# Point mutations in a nanobody against a PaaI family thioesterase

The target was a bacterial PaaI family thioesterase: MTVQGGDVQKTHLCVSAEFVGQVERIESGKSSRVSLTVNSKMRVDEKGLAHGGFAFGLADYAAMVAVNDPYVVLLSSQARFLKPVIVGDRLEAQAEVTDEEGKKRKVHCEVFNQDRQKVFEGEFLCLVLTQHLLDKRID

The starting nanobody, numbered sequentially along its chain, was: EVQLVESGGGLVQPGGSLTLSCAASGFTFSIVSMAWYRQAPGKKRELVAFIYPRGDKYYMDSVKGRFTISRDNAKNSVYLQMNSLRAEDTAVYYCAADRPGEADPSWGQGTLVTVSS

Predicted structure:
Amino acid sequence: MTVQGGDVQKTHLCVSAEFVGQVERIESGKSSRVSLTVNSKMRVDEKGLAHGGFAFGLADYAAMVAVNDPYVVLLSSQARFLKPVIVGDRLEAQAEVTDEEGKKRKVHCEVFNQDRQKVFEGEFLCLVLTQHLLDKRID
Amino acid sequence: EVQLVESGGGLVQPGGSLTLSCAASGFTFSIVSMAWYRQAPGKKRELVAFIYPRGDKYYMDSVKGRFTISRDNAKNSVYLQMNSLRAEDTAVYYCAADRPGEADPSWGQGTLVTVSS
């Protein structure tokens, strides 16, 4: 079932788009697309190589918004860094929810640069909680 | 094993149309981005069109408005509708898949499109 009214983002509302990305499309519980332009603050050296954490952060954000639940959290991930990313690259992450068992969601995410080369690939195991993680009681 | 089989190429007059097809197997097609590339004699292979799993599309500038990429996830197939063909569109066209676990695309063998009077 496609949820047209459910395309509003319900999670990660306070992230900085400059560093994490701009959401382009959400199909709640199914998929997302998020974009990020690599800026000079992300570089690791004078040649403009970007820190791998920004491709990861973009992909994680895409995975979280693909689930699009207010209480989604990341449990684990597997990441593959496939091609270098440099300042000025325009990245797009496509995330697809591939499995759902109880509270768990498995999300496959791929990141492409402006030349449509795959630069990153990740699997994200997410958990949908019943309340905000910081609101859990500690007895 | 991954297989990509292109079809639909041929000889066509300028201004004509062709539809290219690519049948894919050996991977989970519905979660993988797909593309068409082309290579003219003496030139490097270049991206023509790209399609995300959910149908969002990108085109090189010179084919925008003339070419349409589409996919049918139920049939594991991707298509390229080419209209208003020009001599500069002459090339071998390749289906490409960015399959999980691989850094570089998987390629088909290509299908030749010749646009000539």
């Amino acid at each position: 079932m496609t949820v047209q009214g459910g395309d509003v983002q319900k999670t990660h509302l306070c992230v900085s788009a400059e560093f994490v990305g701009q959401v382009e499309r959400i199909e709640s519980g199914k998929s997302s697309r998020v974009s990020l332009t690599v800026n000079s603050k992300m570089r690791v050296d004078e040649k403009g190589l970007a820190h791998g954490g920004f491709a990861f952060g973009l992909a994680d954000y895409a995975a979280m918004v693909a689930v699009n639940d207010p209480y989604v959290v990341l449990l684990s991930s597997q990441a593959r860094f496939l091609k270098p990313v440099i300042v000025g690259d325009r990245l797009e992450a496509q995330a697809e929810v591939t499995d759902e068992e109880g509270k768990k969601r498995k999300v496959h995410c791929e990141v492409f640069n402006q030349d449509r080369q795959k630069v990153f690939e990740g699997e994200f195991l997410c958990l949908v909680l019943t309340q905000h993680l910081l609101d859990k009681r500690i007895d | 094993e991954v297989q990509l089989v292109e079809s639909g190429g041929g000889l066509v007059q300028p201004g004509g149309s062709l539809t290219l097809s690519c049948a894919a197997s050996g991977f989970t097609f519905s979660i993988v981005s797909m593309a068409w590339y082309r290579q003219a004699p003496g030139k490097k292979r270049e991206l023509v069109a790209f399609i995300y799993p959910r149908g969002d599309k990108y085109y090189m500038d010179s084919v925008k408005g003339r070419f349409t990429i589409s996919r049918d996830n139920a049939k594991n197939s991707v298509y390229l509708q080419m209209n208003s063909l020009r001599a500069e569109d002459t090339a071998v066209y390749y289906c490409a898949a960015d399959r999980p676990g691989e850094a570089d695309p998987s390629w088909g063998q290509g299908t030749l499109v010749t646009v000539s009077s």

The site lay mostly across the target's β-strands. Target F112 offered a hydrophobic patch on an otherwise highly charged surface, with basic R25, R33, R116 and K118 and acidic E92, E96, E110, E121 and E123. The nanobody's CDR1 rested against target E96, H108 and F112, CDR2 covered the region around target R33, Q94 and F112, and CDR3 reached the target loop carrying L82 and K83.

All structures were computer models, and the effects on binding were predicted from them rather than measured. Each mutation was made in the current lead, the best nanobody so far, and judged against it.

## D56->L

Following D56->L in CDR2, the nanobody was predicted to bind far less tightly. The aspartate had formed salt bridges with target R25 and R33 and packed against the latter. Leucine cannot pair with these charges, which probably explains why the variant had no reliable modelled placement.

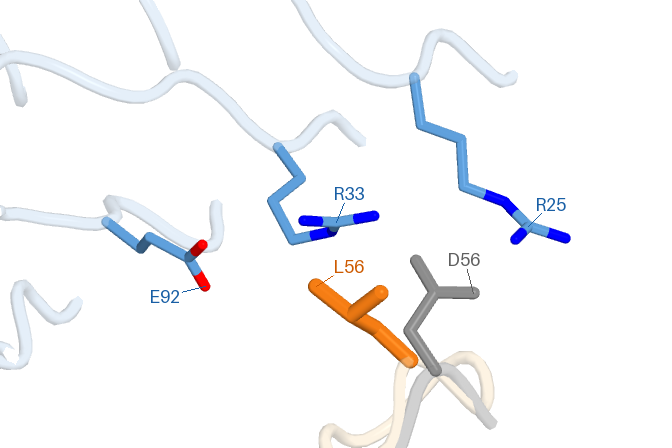
D56->L laid onto the earlier pose, with the old side chain gray, the new one orange and target R25, R33 and E92 blue. Only one of the repeated predictions is pictured each time, with dashes for its possible hydrogen bonds; the description keeps to bonds found in a majority of the models.

## Y52->K

The next change was Y52->K, also in CDR2, and the computed outcome was a steep decline. The tyrosine had packed against target R33, E92, Q94 and F112, hydrogen-bonding to E92 and R116. Lysine gave no convincing complex, presumably because a flexible, charged chain replaced that broad ring poorly.

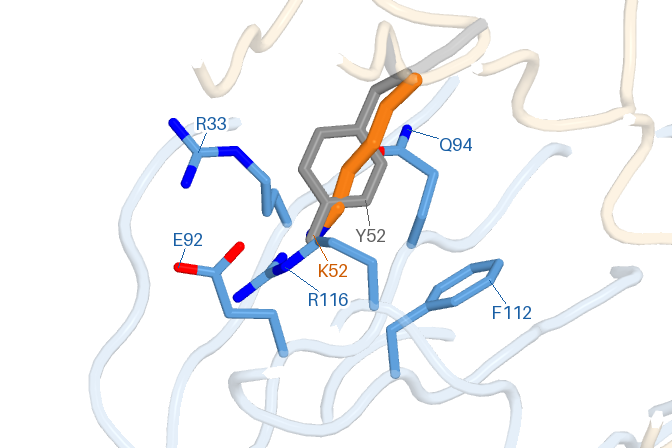
Y52->K laid onto the earlier pose, among target R33, E92, Q94, F112 and R116.

## Y52->V

Variant Y52->V was predicted to be much looser than the current lead, and its position on the target was uncertain. Valine is hydrophobic, but was probably too short to span target R33 and F112 as the ring had.

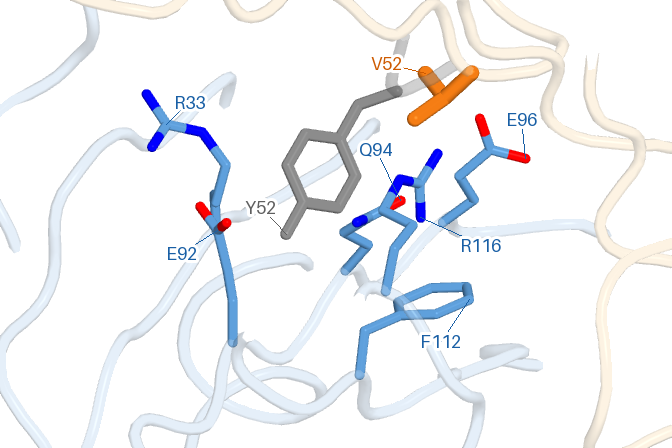
Y52->V with target R33, E92, Q94, E96, F112 and R116.

## Y52->P

With Y52->P, binding was expected to weaken sharply. No dependable binding mode emerged. Proline removed the ring that had lain against target Q94 and F112, and next to the binder's own P53 it may also have distorted CDR2.

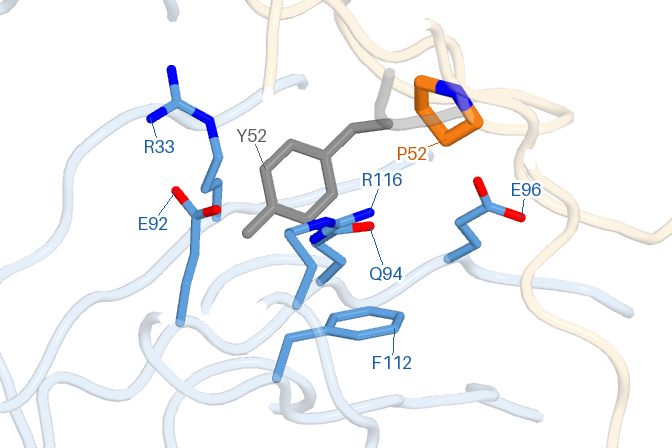
Y52->P near target R33, E92, Q94, E96, F112 and R116.

## Y52->T

The mutation Y52->T brought a large predicted decline, and the nanobody could not be placed with confidence. Threonine has a hydroxyl, but on a short, branched side chain that likely could not reproduce tyrosine's packing.

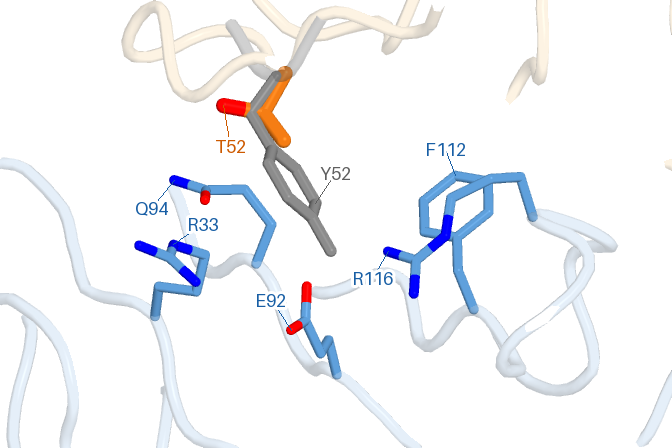
Y52->T superposed on the earlier pose, with target R33, E92, Q94, F112 and R116.

## F50->I

Variant F50->I, in CDR2, was modelled as far looser than the current lead. Phenylalanine had packed against target F112 and R116, an aromatic ring and a guanidinium group that both suit a flat partner. Branched isoleucine plausibly fitted them badly, and no trustworthy pose was found.

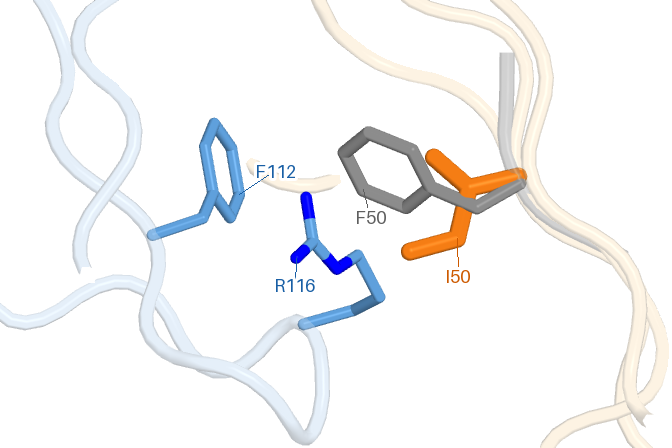
F50->I laid onto the earlier pose, beside target F112 and R116.

## D98->N

Following D98->N in CDR3, the nanobody was predicted to bind far more tightly, and this variant became the current lead. Both residues packed against target F112, so the contacts alone did not explain the gain. My inference is that a neutral amide cost less to shield from water against that ring than a carboxylate did.

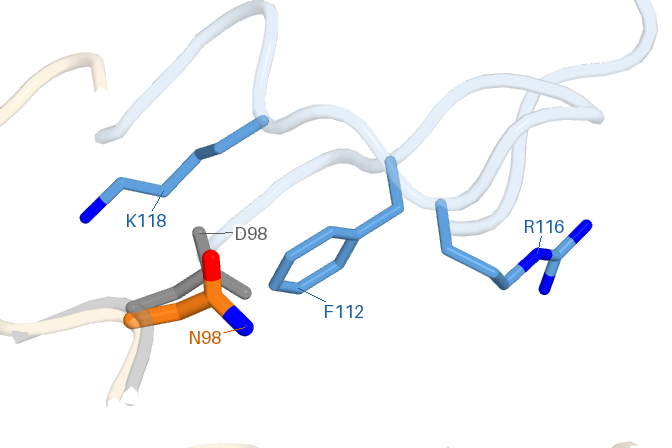
D98->N with target F112, R116 and K118.

## D56->F

On the new lead, D56->F produced a large drop in computed binding and left the complex ill defined. An aromatic ring can stack on arginine, but like leucine it apparently could not replace the salt bridges to target R25 and R33.

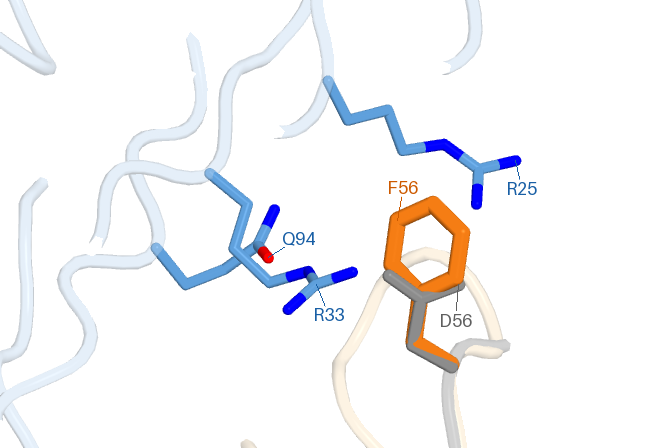
D56->F superposed on the earlier pose, near target R25, R33 and Q94.

## V32->A

Variant V32->A, in CDR1, was predicted to be tighter than the current lead and was carried forward alongside N98. Neither residue touched the target consistently, leaving the gain unexplained by contacts. The smaller side chain may have helped the loop settle.

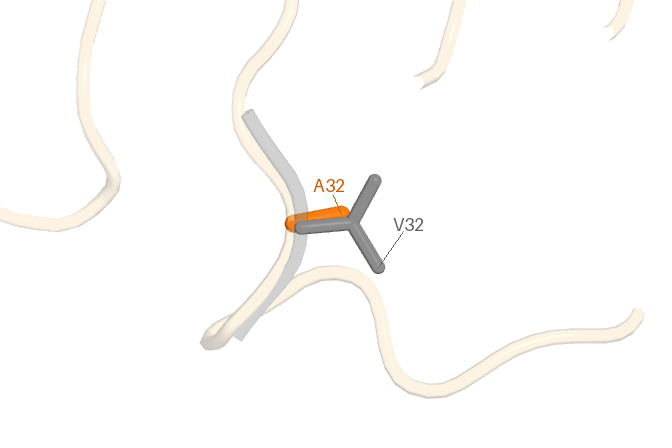
V32->A, with no target residue close enough to be drawn.

## F50->L

After F50->L, the nanobody was expected to bind much less tightly. The packing against target F112 and R116 gave way to an uncertain pose. Since leucine fared like isoleucine, hydrophobicity alone seemed insufficient here.

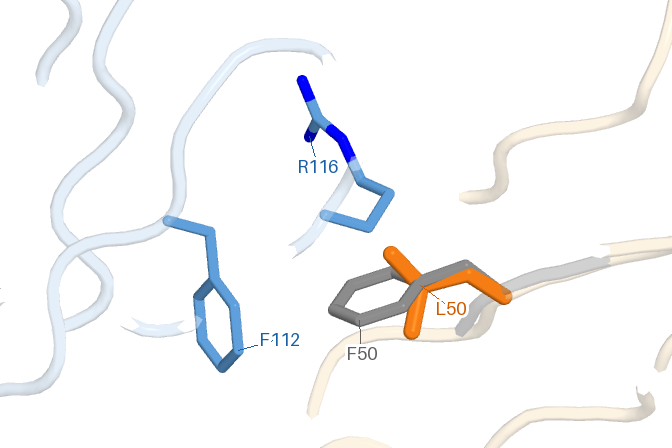
F50->L laid onto the earlier pose, beside target F112 and R116.

## Y58->Q

The CDR2 change Y58->Q led to a predicted decline. In the current lead, tyrosine hydrogen-bonded to target E92 and packed against both E92 and R116. Glutamine kept the packing on target R116 and gained a hydrogen bond to it, but lost E92, apparently an unfavorable exchange.

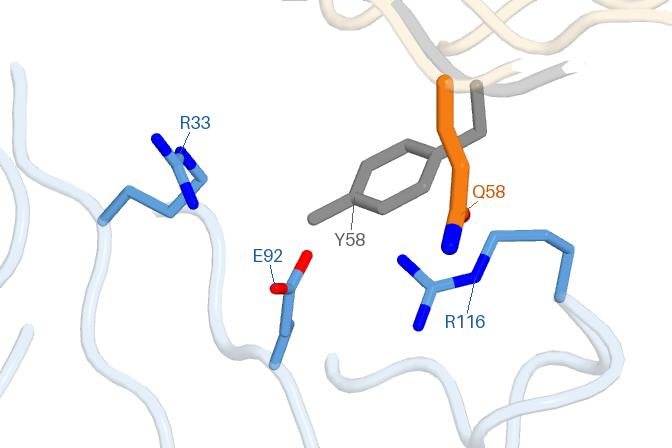
Y58->Q with target R33, E92 and R116.

## A103->W

Variant A103->W, in CDR3, was computed to be far looser than the current lead. Alanine had sat against target L82, with a backbone hydrogen bond to target K83. Tryptophan yielded no credible arrangement, perhaps because its bulk prevented that close approach.

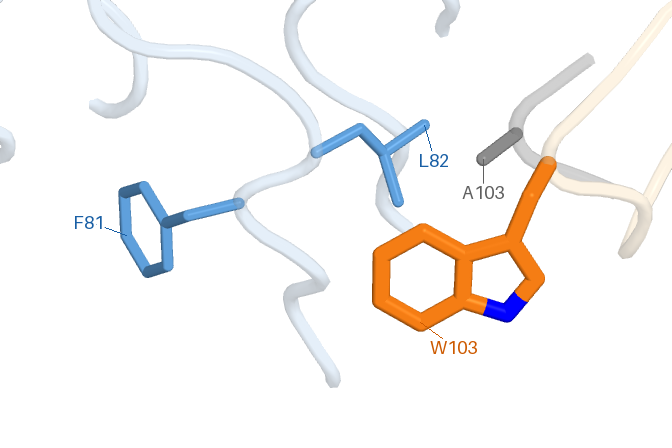
A103->W beside target F81 and L82.

## P100->R

Following P100->R in CDR3, predicted binding tightened, and R100 joined A32 and N98 in the current lead. Proline had only grazed target H108, E110, K118 and E121. Arginine packed against target H108 and formed a salt bridge with E123, suggesting that its length and positive charge suited this acidic stretch.

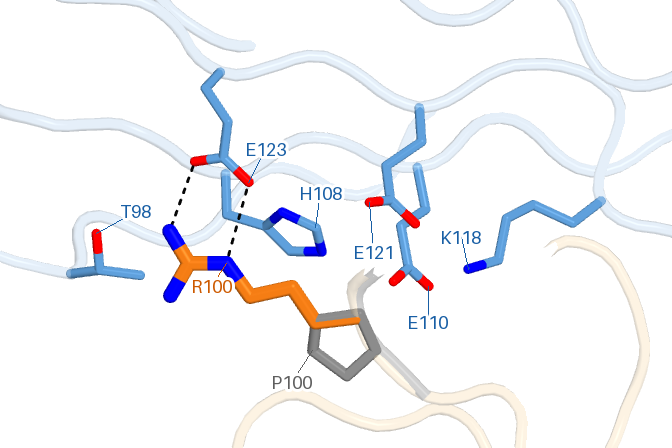
P100->R among target T98, H108, E110, K118, E121 and E123.

## F50->Y

Adding a hydroxyl through F50->Y caused a steep predicted decline. The nanobody shifted, and residue 50 packed against target Q94 instead of F112 and R116. Binder Y37 picked up target R116, and binder R54 gained backbone-mediated hydrogen bonds with target E96 and T98. However, binder I31, S33 and Y52 lost their packing against target E96, F112 and R33, respectively. The original arrangement seemingly could not accommodate the hydroxyl.

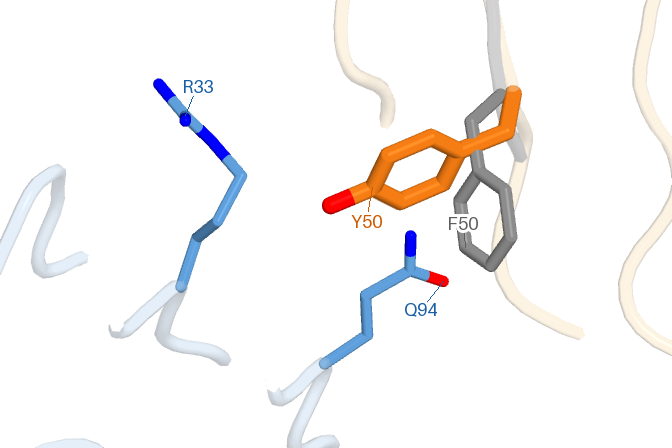
F50->Y, with the old binder laid onto the new pose near target R33 and Q94.

## Y52->F

Variant Y52->F was predicted to bind about as well as the current lead, which kept its tyrosine. Phenylalanine preserved the packing against target R33, E92, Q94 and F112 while giving up the hydrogen bonds to E92 and R116. Together with the lysine, valine, proline and threonine variants, this suggested that the ring mattered much more than its hydroxyl.

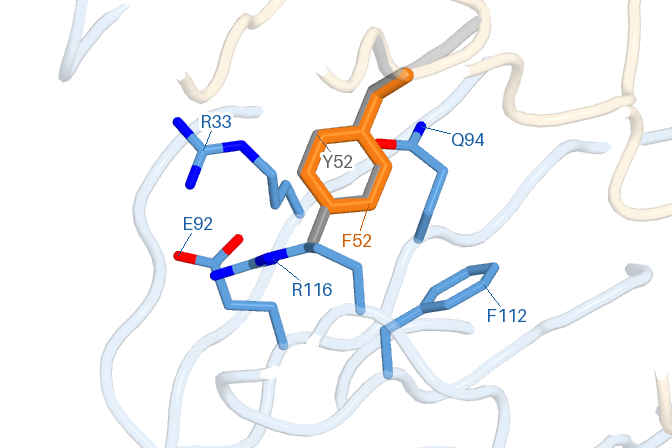
Y52->F with target R33, E92, Q94, F112 and R116.

## R99->H

With R99->H in CDR3, the nanobody was expected to bind far less tightly. The backbone hydrogen bond to target K118 survived, although binder Y52 lost its packing against target E92. That small difference hardly explained so large an effect; arginine may have supported the loop's conformation or complemented the site's acidic residues from a distance.

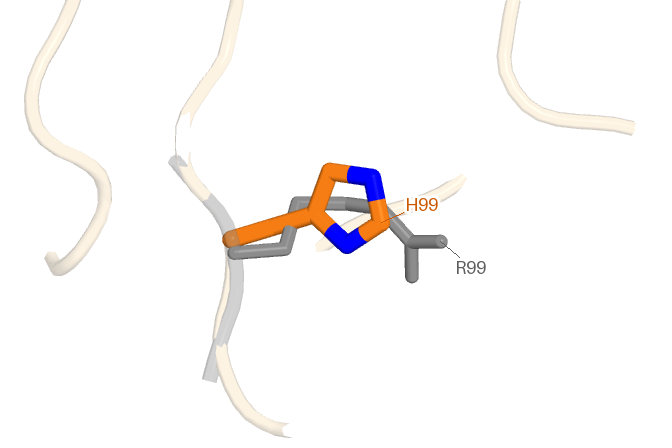
R99->H, with no target residue near enough to be shown.

## P53->E

The mutation P53->E in CDR2 gave a decline in modelled binding. Proline had packed against target Q94 and E96, whereas glutamate put a negative charge near target E96 and E110. Binder I31, S33 and Y52 also lost their respective packing against target E96, F112 and R33. Repulsion was the likely cause, perhaps compounded by a more flexible loop.

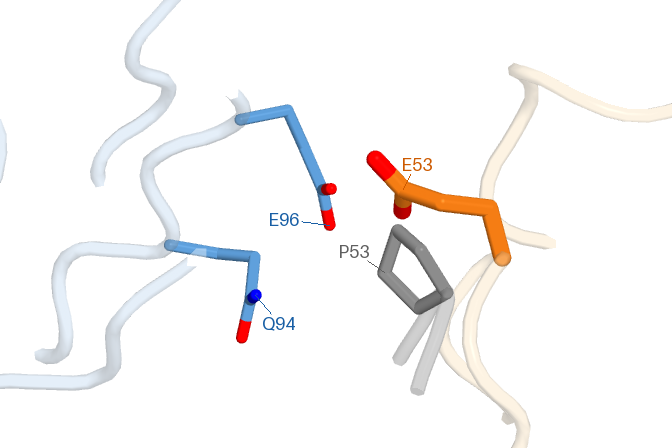
P53->E beside target Q94 and E96.

## V32->A, D98->N and P100->R together

The best design in the series combined these three mutations. It was predicted to bind far better than the start, through a confidently modelled interface.

Its sequence was: EVQLVESGGGLVQPGGSLTLSCAASGFTFSIASMAWYRQAPGKKRELVAFIYPRGDKYYMDSVKGRFTISRDNAKNSVYLQMNSLRAEDTAVYYCAANRRGEADPSWGQGTLVTVSS

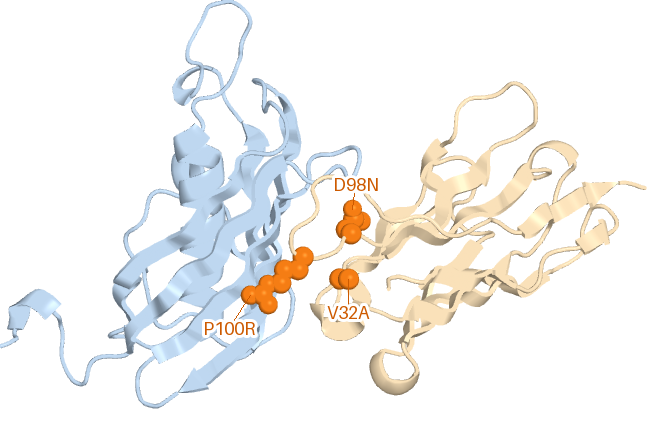
The whole final complex, with the target pale blue, the binder pale orange and the side chains from V32->A, D98->N and P100->R as orange spheres.

## What this target wants from a binder

The predictions favored an aromatic center against target F112 and R116: phenylalanine at binder position 50, and tyrosine or phenylalanine at 52. Also against target F112, neutral asparagine at binder position 98 was strongly preferred to aspartate.

Around that center, they favored complementary charges, with binder D56 facing target R25 and R33, and binder R100 reaching target E123. Salt bridges from binder R54 to target E27 and E96, and from binder D104 to target K83, fitted this pattern but were not probed by mutation. The models also preferred the binder's P53, Y58 and small A103, along with A32 and R99 for reasons the contacts left unclear.

The changes to avoid, by these predictions, were non-aromatic residues at binder positions 50 and 52, a hydroxyl on the ring at 50, hydrophobic replacements at 56, a bulky side chain at 103, and negative charge at 53, close to target E96 and E110.